Student: How does a small helical binder hold a surface where greasy aromatic rings lie beside acidic and basic side chains?

Tutor: It has to cover the rings without burying charges that lack a partner. Our target is a chalcone isomerase family protein from an unclassified Pseudoalteromonas. Every structure and binding effect we discuss is inferred by computation, not observed.

Student: The target sequence is: MFTRIFAATALLFTSFSSLASIDVVQRFIEQPKAVGETARMTYLFWDVYDATLYAPQGTYSEQQPFVLALRYLRDLDGKAIAERSIEEMQKQGFNDPELEKKWLQQMIAIFPDVSEDTTLYGVRNAAGYTEFYQGSNKIGEVQDPQFTRWFFNIWLGSKTSEPKLRAEILGLGSK

The 65-residue starting minibinder is: MKSILKFVLIIMSPKGKSPREIYEELSKLYDYLKKKYEESGGNDEELKELLKEVRYMMEIVKKLI

In silico complex, binder last:
Amino acid sequence: MFTRIFAATALLFTSFSSLASIDVVQRFIEQPKAVGETARMTYLFWDVYDATLYAPQGTYSEQQPFVLALRYLRDLDGKAIAERSIEEMQKQGFNDPELEKKWLQQMIAIFPDVSEDTTLYGVRNAAGYTEFYQGSNKIGEVQDPQFTRWFFNIWLGSKTSEPKLRAEILGLGSK
Amino acid sequence: MKSILKFVLIIMSPKGKSPREIYEELSKLYDYLKKKYEESGGNDEELKELLKEVRYMMEIVKKLI
């Protein structure tokens, strides 16, 4: 009796988490579906966040809207997340000091400090811009398609520093 | 090397933690990296340098305890 109740409760929590993420996703994506799996970002022995990519009919394209949901598993400083984002772009070849300074200032202004269970959504909208949400609340926007490409390529680009994470997010490889 | 350590500090999120809490997390990191270094047969120069840097940070933080 209890074991079946716990199993049903676990499934309900999983379903509830999916439904909670659908609010923002449904705003921007027709017939939204996860592209791959929920992938855990682990660095050394630390679990940092769970990432899920949503796209129309579960098909990722740089030319279509999508939503990347990050559910954090530990406390991180928002400024440090912004600075790390610039470093990850640079690892992929980004080299524009004026845009770097501008984008860093924008991300510092947008990104909150996060804690366990904070969910941030990055949205590639129909115009090709990036909108940011914390839960269902919009916290900022960067109206620059170059930012959108470099930012989401941190996770989705072929030159990502985390190729195993990318493969899980995009549903690449045999399962 | 320094990029790895910078990211480690971000993930540890030392803001608001005591020197003892920071030391304990660095000690766990050291043990993890030492295990990886031993599994490499003691030939991984990058891990060897990272272990030195982590040990140095542990020594500095220990003085604050």

Where do they meet?

Tutor: The binder's first helix lies against the target's Tyr43, Trp46, Val48, Arg74, Ala80 and Arg84, and its second covers the target's Leu44, Phe45 and Trp46. All mutations are in the binder, and each mutant is built from and compared with the best design so far, the reference.

Student: Is binding better with valine 8 to alanine?

Tutor: Yes, it is predicted to be better, so this becomes the reference. Both side chains, on the first helix, touch the target's Trp46, although the binder's Ile10 now loses the target's Arg84. The contacts show no obvious gain; perhaps a lone methyl group lets the helix settle more comfortably against the ring.

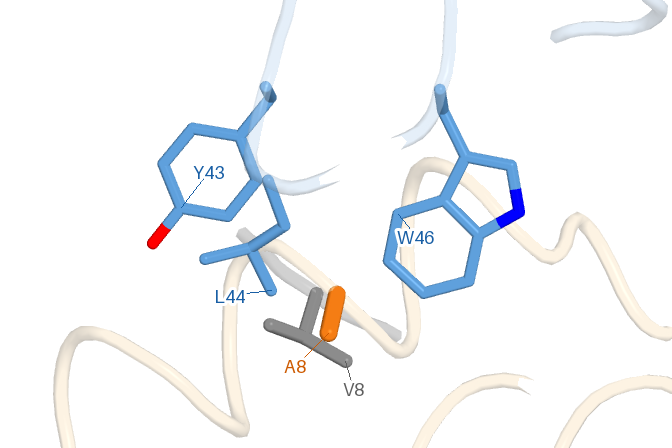
Valine 8 to alanine beside the target's Tyr43, Leu44 and Trp46, with the old side chain gray, the new one orange and the target blue. These views use one predicted model apiece and draw its polar contacts as dashes; the description keeps to bonds found in a majority of the models.

Student: Does the isoleucine 11 to leucine mutant bind less well than the reference?

Tutor: No, it is modelled to bind better, and we keep it. Leucine retains the target's Tyr43, Trp46 and Val48 and the backbone hydrogen bond to Arg74, while its packing shifts from Arg74 to Leu76. The binder's Ile4 and Lys15 gain backbone hydrogen bonds to the target's Tyr43 and Asp77. Branching farther from the backbone probably seats the helix better.

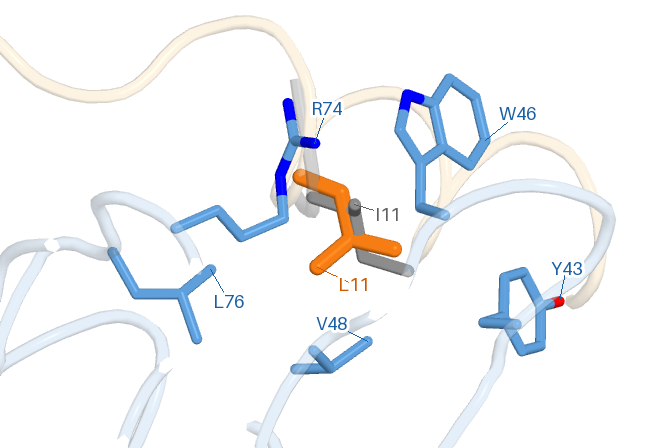
Isoleucine 11 to leucine among the target's Tyr43, Trp46, Val48, Arg74 and Leu76.

Student: Could you check whether phenylalanine 7 to glutamate gives the target a stronger partner?

Tutor: No, a far weaker one by prediction. The ring lies against the target's Tyr43 and Arg84. Glutamate still touches Tyr43 and forms a salt bridge with Arg84, but the binder's Ile4, Ile10 and Pro14 lose contacts. The charge pair apparently cannot replace a broad nonpolar face.

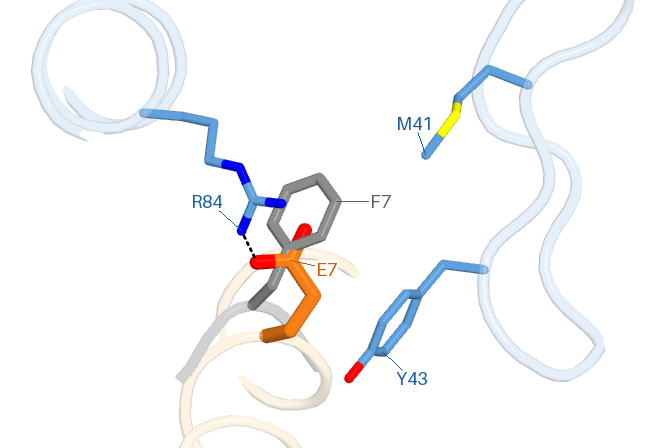
Phenylalanine 7 to glutamate near the target's Met41, Tyr43 and Arg84.

Student: How would serine 3 to valine, alanine 8 to valine and leucine 11 to glutamate change engagement?

Tutor: They greatly weaken predicted engagement, and the binder's placement becomes uncertain. Its Ser3 only grazes the target in the reference, and valine 8 undoes an earlier gain. Glutamate 11 would put a charge among nonpolar groups, a plausible cause that this combination cannot isolate.

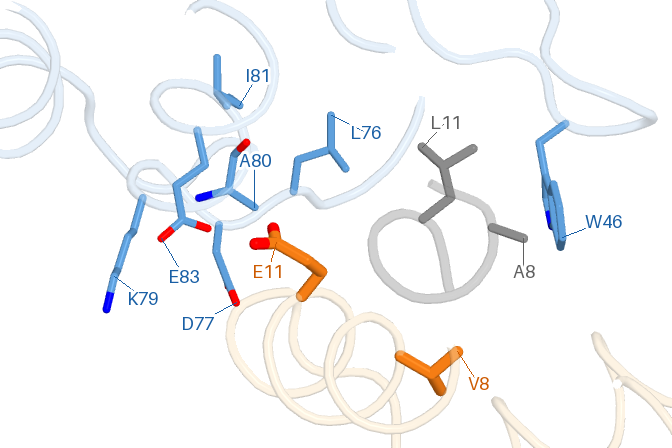
Leucine 11 to glutamate and alanine 8 to valine, laid onto the reference pose, with the target's Trp46, Leu76, Asp77 and Ala80.

Student: What is your best estimate for leucine 11 to tryptophan: does it strengthen, weaken or preserve binding?

Tutor: It weakens it greatly by this computed estimate, leaving no reliable arrangement to inspect. Tryptophan is hydrophobic, but its rigid double ring is probably too large for leucine's place among the target's Tyr43, Trp46, Val48 and Leu76.

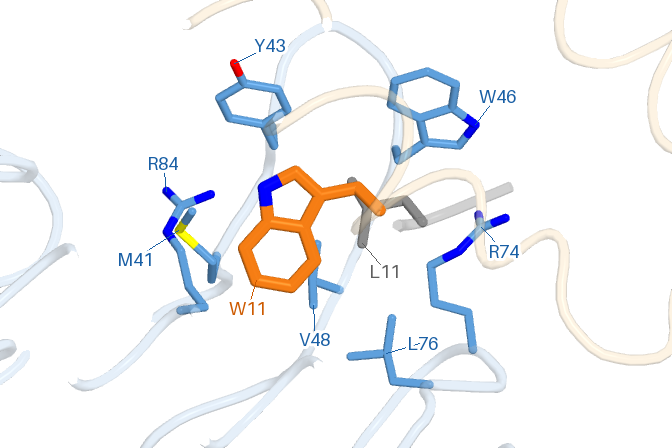
Leucine 11 to tryptophan with the target's Tyr43, Trp46, Val48, Arg74 and Leu76.

Student: Is binding better with isoleucine 10 to glutamate, methionine 12 to isoleucine and arginine 20 to glutamate?

Tutor: Yes, better in the prediction, and all three enter the reference. Position 10 still touches the target's Ala80, despite now bringing a like charge near Glu83. Position 12 stays on the target's Trp46, and position 20, in the second helix, has no steady contact either way. The binder's Phe7 gains the target's Leu76, its Leu11 regains Arg74, and its Lys15 forms a salt bridge with Asp77. Those adjustments may explain the gain, but no single mutation can take credit.

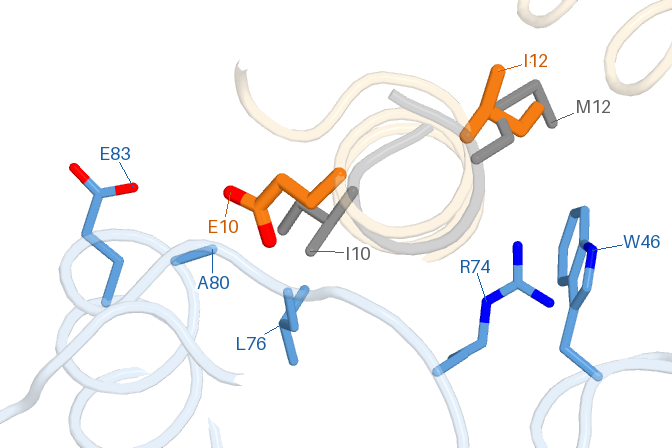
Isoleucine 10 to glutamate and methionine 12 to isoleucine, with the target's Trp46, Ala80 and Glu83.

Student: Does a mutant with isoleucine 12 to valine, glutamate 25 to tyrosine and tyrosine 32 to arginine bind less well?

Tutor: Yes, far less well according to the model, which cannot place it with confidence. In the reference, the binder's Glu25 hydrogen-bonds to the target's Trp46 and pairs with Arg74, while its Tyr32 covers the target's Leu44 and Phe45. Losing that charge, losing that ring or shortening position 12 could each contribute.

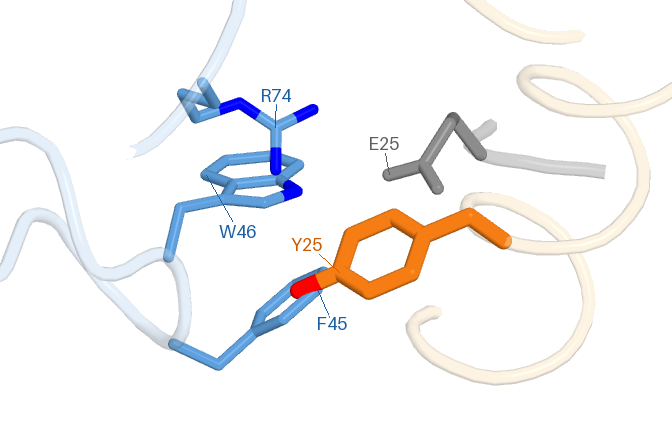
Glutamate 25 to tyrosine, laid onto the reference pose, near the target's Phe45, Trp46 and Arg74.

Student: Would lysine 28 to methionine give the target a stronger partner?

Tutor: No, a roughly equivalent one is predicted, so lysine stays. Both rest against the target's Phe45 from the second helix, suggesting that this contact uses the long nonpolar stem more than the charge.

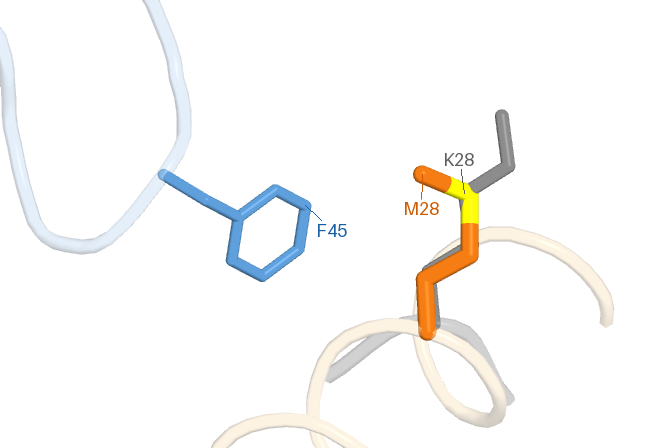
Lysine 28 to methionine beside the target's Phe45.

Student: How would lysine 6 to arginine, phenylalanine 7 to glutamate and tyrosine 56 to methionine change engagement?

Tutor: They weaken it in the model. Position 6 loses its salt bridge to the target's Glu87. Glutamate 7 bonds with the target's Tyr43 and Arg84, but gives up Leu76 and approaches the like charge of Glu87. The binder's Glu10 also pairs with Arg84, while position 56, on the third helix, has no steady contact before or after. New polar bonds seem not to repay the combined losses.

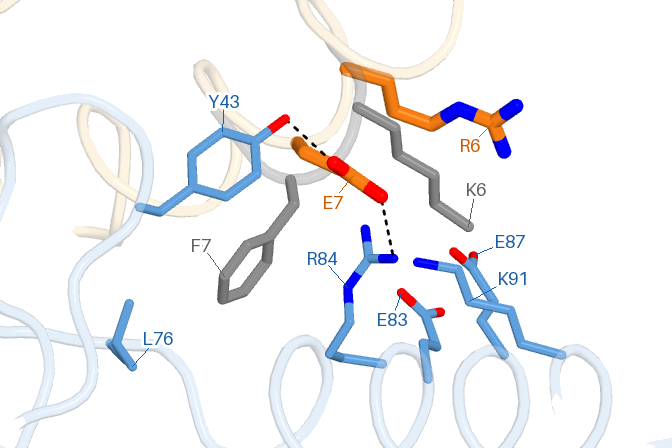
Phenylalanine 7 to glutamate and lysine 6 to arginine, with the target's Tyr43, Leu76, Arg84 and Glu87.

Student: Do phenylalanine 7 to alanine, glutamate 10 to glutamine and leucine 11 to valine strengthen, weaken or preserve binding?

Tutor: They weaken it, by this prediction. Glutamine removes the like charge near the target's Glu83 and hydrogen-bonds to Arg84. However, alanine no longer reaches the target's Leu76 or Arg84, and valine falls short of Val48. I suspect the lost packing, though the effects are entangled.

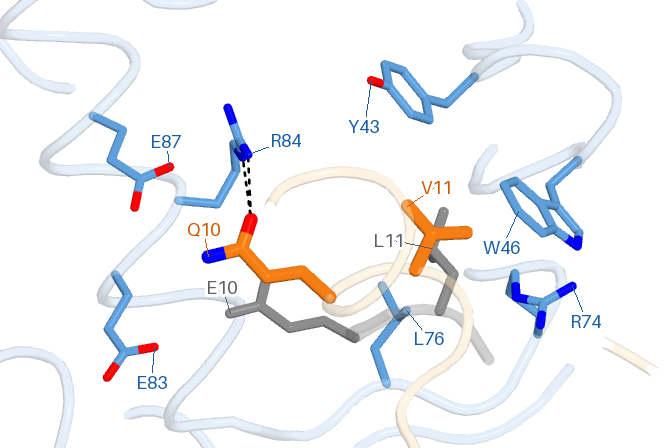
Leucine 11 to valine and glutamate 10 to glutamine, with the target's Tyr43, Trp46, Glu83 and Arg84.

Student: Is binding better with lysine 52 to asparagine?

Tutor: No, predicted binding is about the same, and the reference stands. This third-helix position has no lasting contact with the target as either residue.

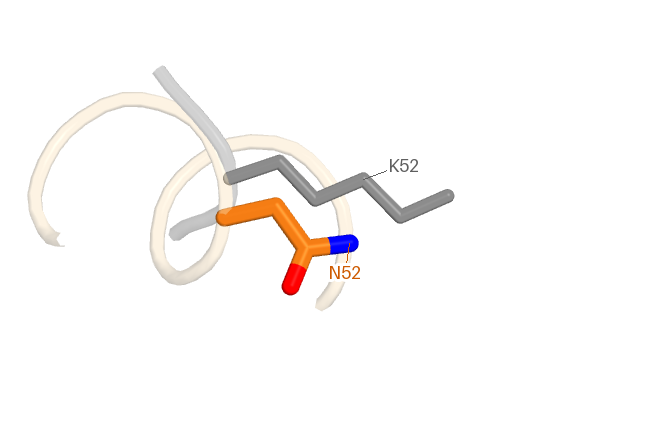
Lysine 52 to asparagine, with no target residue close enough to be drawn.

Student: Does the alanine 8 to phenylalanine mutant bind less well?

Tutor: Yes, it is expected to bind far less well. The ring touches the target's Trp46, as alanine does, and a few contacts appear elsewhere. But the binder's Leu11 loses the target's Tyr43 and Val48, and its Phe7 loses Leu76. The added bulk seems to lever these neighbors out of position.

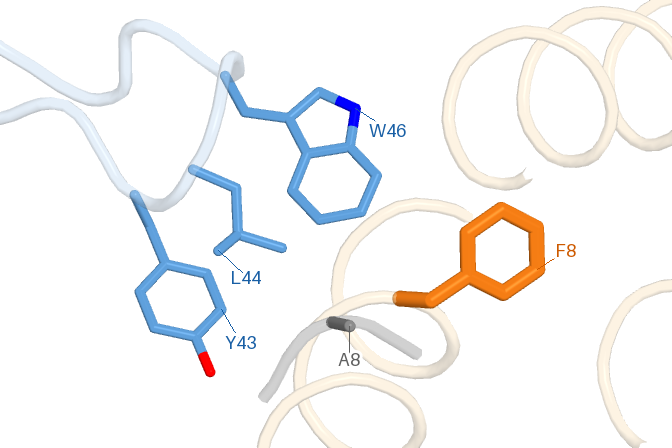
Alanine 8 to phenylalanine beside the target's Tyr43, Leu44 and Trp46.

Student: Could lysine 6 to glutamate, leucine 11 to methionine and leucine 29 to arginine make a stronger partner?

Tutor: No, a far weaker one is predicted, with no dependable binding geometry. Glutamate 6 would face the target's acidic Glu87, methionine would reshape the packing at position 11, and arginine would put a charge where the binder's Leu29 covers the target's Phe45 and Trp46. We cannot divide the blame.

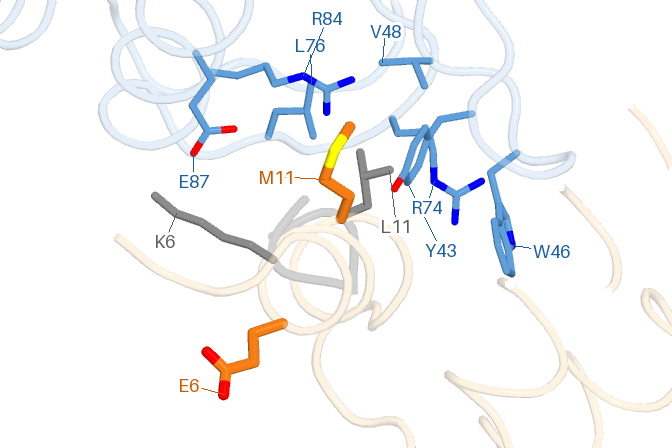
Leucine 11 to methionine and lysine 6 to glutamate, with the target's Tyr43, Trp46, Val48 and Glu87.

Student: How would tyrosine 32 to aspartate change engagement?

Tutor: It sharply weakens modelled engagement. Tyrosine spans the target's Leu44 and Phe45, whereas aspartate reaches only Phe45, and the binder's Lys15 loses its salt bridge to the target's Asp77. A short, charged side chain is probably poor cover for this greasy loop.

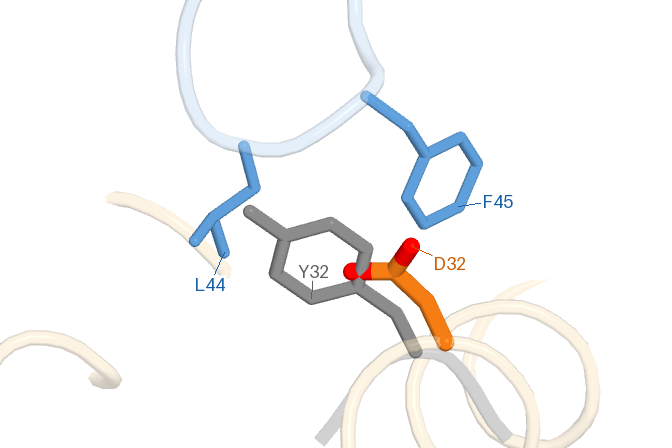
Tyrosine 32 to aspartate by the target's Leu44 and Phe45.

Student: What is your estimate for serine 3 to lysine, alanine 8 to leucine and glutamate 10 to aspartate?

Tutor: They weaken computed binding greatly. Position 3 stays marginal, and aspartate keeps glutamate's neighbors. Leucine touches the target's Tyr43 as well as Trp46, but the binder's Ile4 loses its hydrogen bond, its Phe7 loses the target's Leu76, and its Lys6 swaps the target's Glu87 for Glu83. That fits crowding at position 8 without proving it.

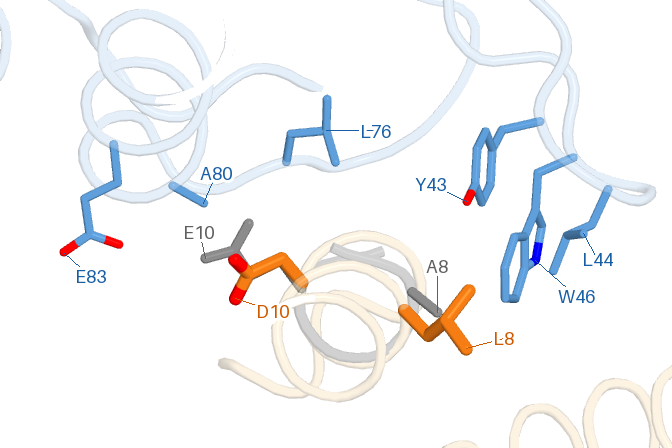
Glutamate 10 to aspartate and alanine 8 to leucine, with the target's Tyr43, Trp46, Ala80 and Glu83.

Student: Is binding better with phenylalanine 7 to histidine, alanine 8 to glutamine and proline 14 to threonine?

Tutor: No, it is predicted to be far worse, with no trustworthy placement. Histidine is more polar than phenylalanine, glutamine adds bulk beside the target's Trp46, and threonine replaces a rigid loop residue resting on the target's Asp75. Any of these might matter.

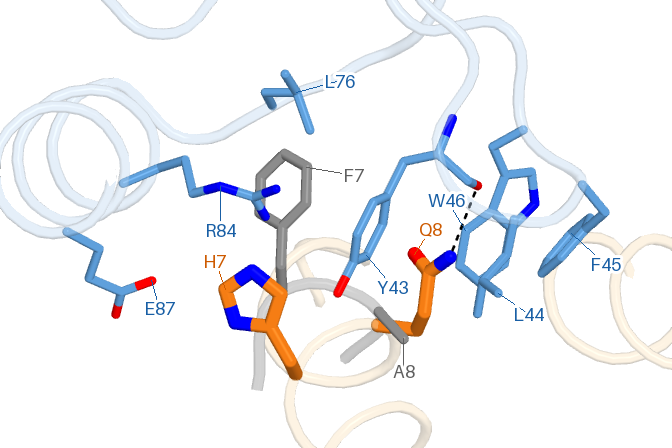
Phenylalanine 7 to histidine and alanine 8 to glutamine, with the target's Tyr43, Trp46, Leu76 and Arg84.

Student: Which design is best overall?

Tutor: The reference carrying valine 8 to alanine, isoleucine 10 to glutamate, isoleucine 11 to leucine, methionine 12 to isoleucine and arginine 20 to glutamate. It is predicted to bind far better than the start, with a confidently modelled interface.

Its sequence is: MKSILKFALELISPKGKSPEEIYEELSKLYDYLKKKYEESGGNDEELKELLKEVRYMMEIVKKLI

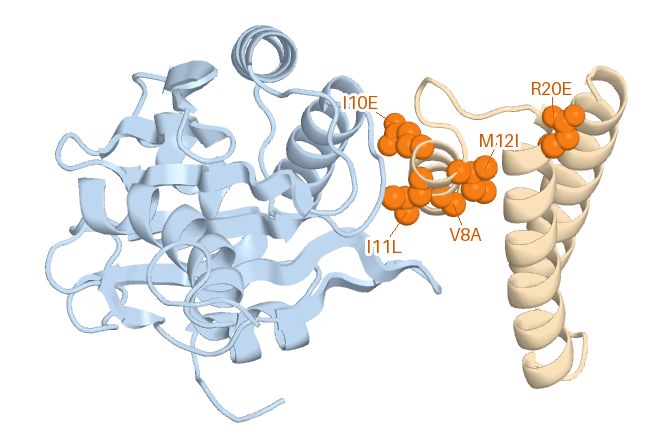
The whole final complex, with the target pale blue, the binder pale orange and the side chains that differ from the start as orange spheres.

Student: So what does this target want from a binder?

Tutor: The predictions favor closely fitted nonpolar side chains: phenylalanine at binder position 7 against the target's Tyr43, Leu76 and Arg84, a small alanine at 8 beside Trp46, leucine at 11 among Tyr43, Trp46 and Val48, and tyrosine at 32 over Leu44 and Phe45. Position 28 accepts lysine or methionine.

The best design also covers the target's Trp46 with its Ile12 and Leu29, and pairs its Lys6 with the target's Glu87, Lys15 with Asp77 and Asp113, Lys17 with Asp75, and Glu25 with Arg74, though none of these is tested alone. The predictions argue against bulk at binder position 8, an oversized ring at 11, and an acid in place of the ring at 7 or 32, even where it gains a salt bridge.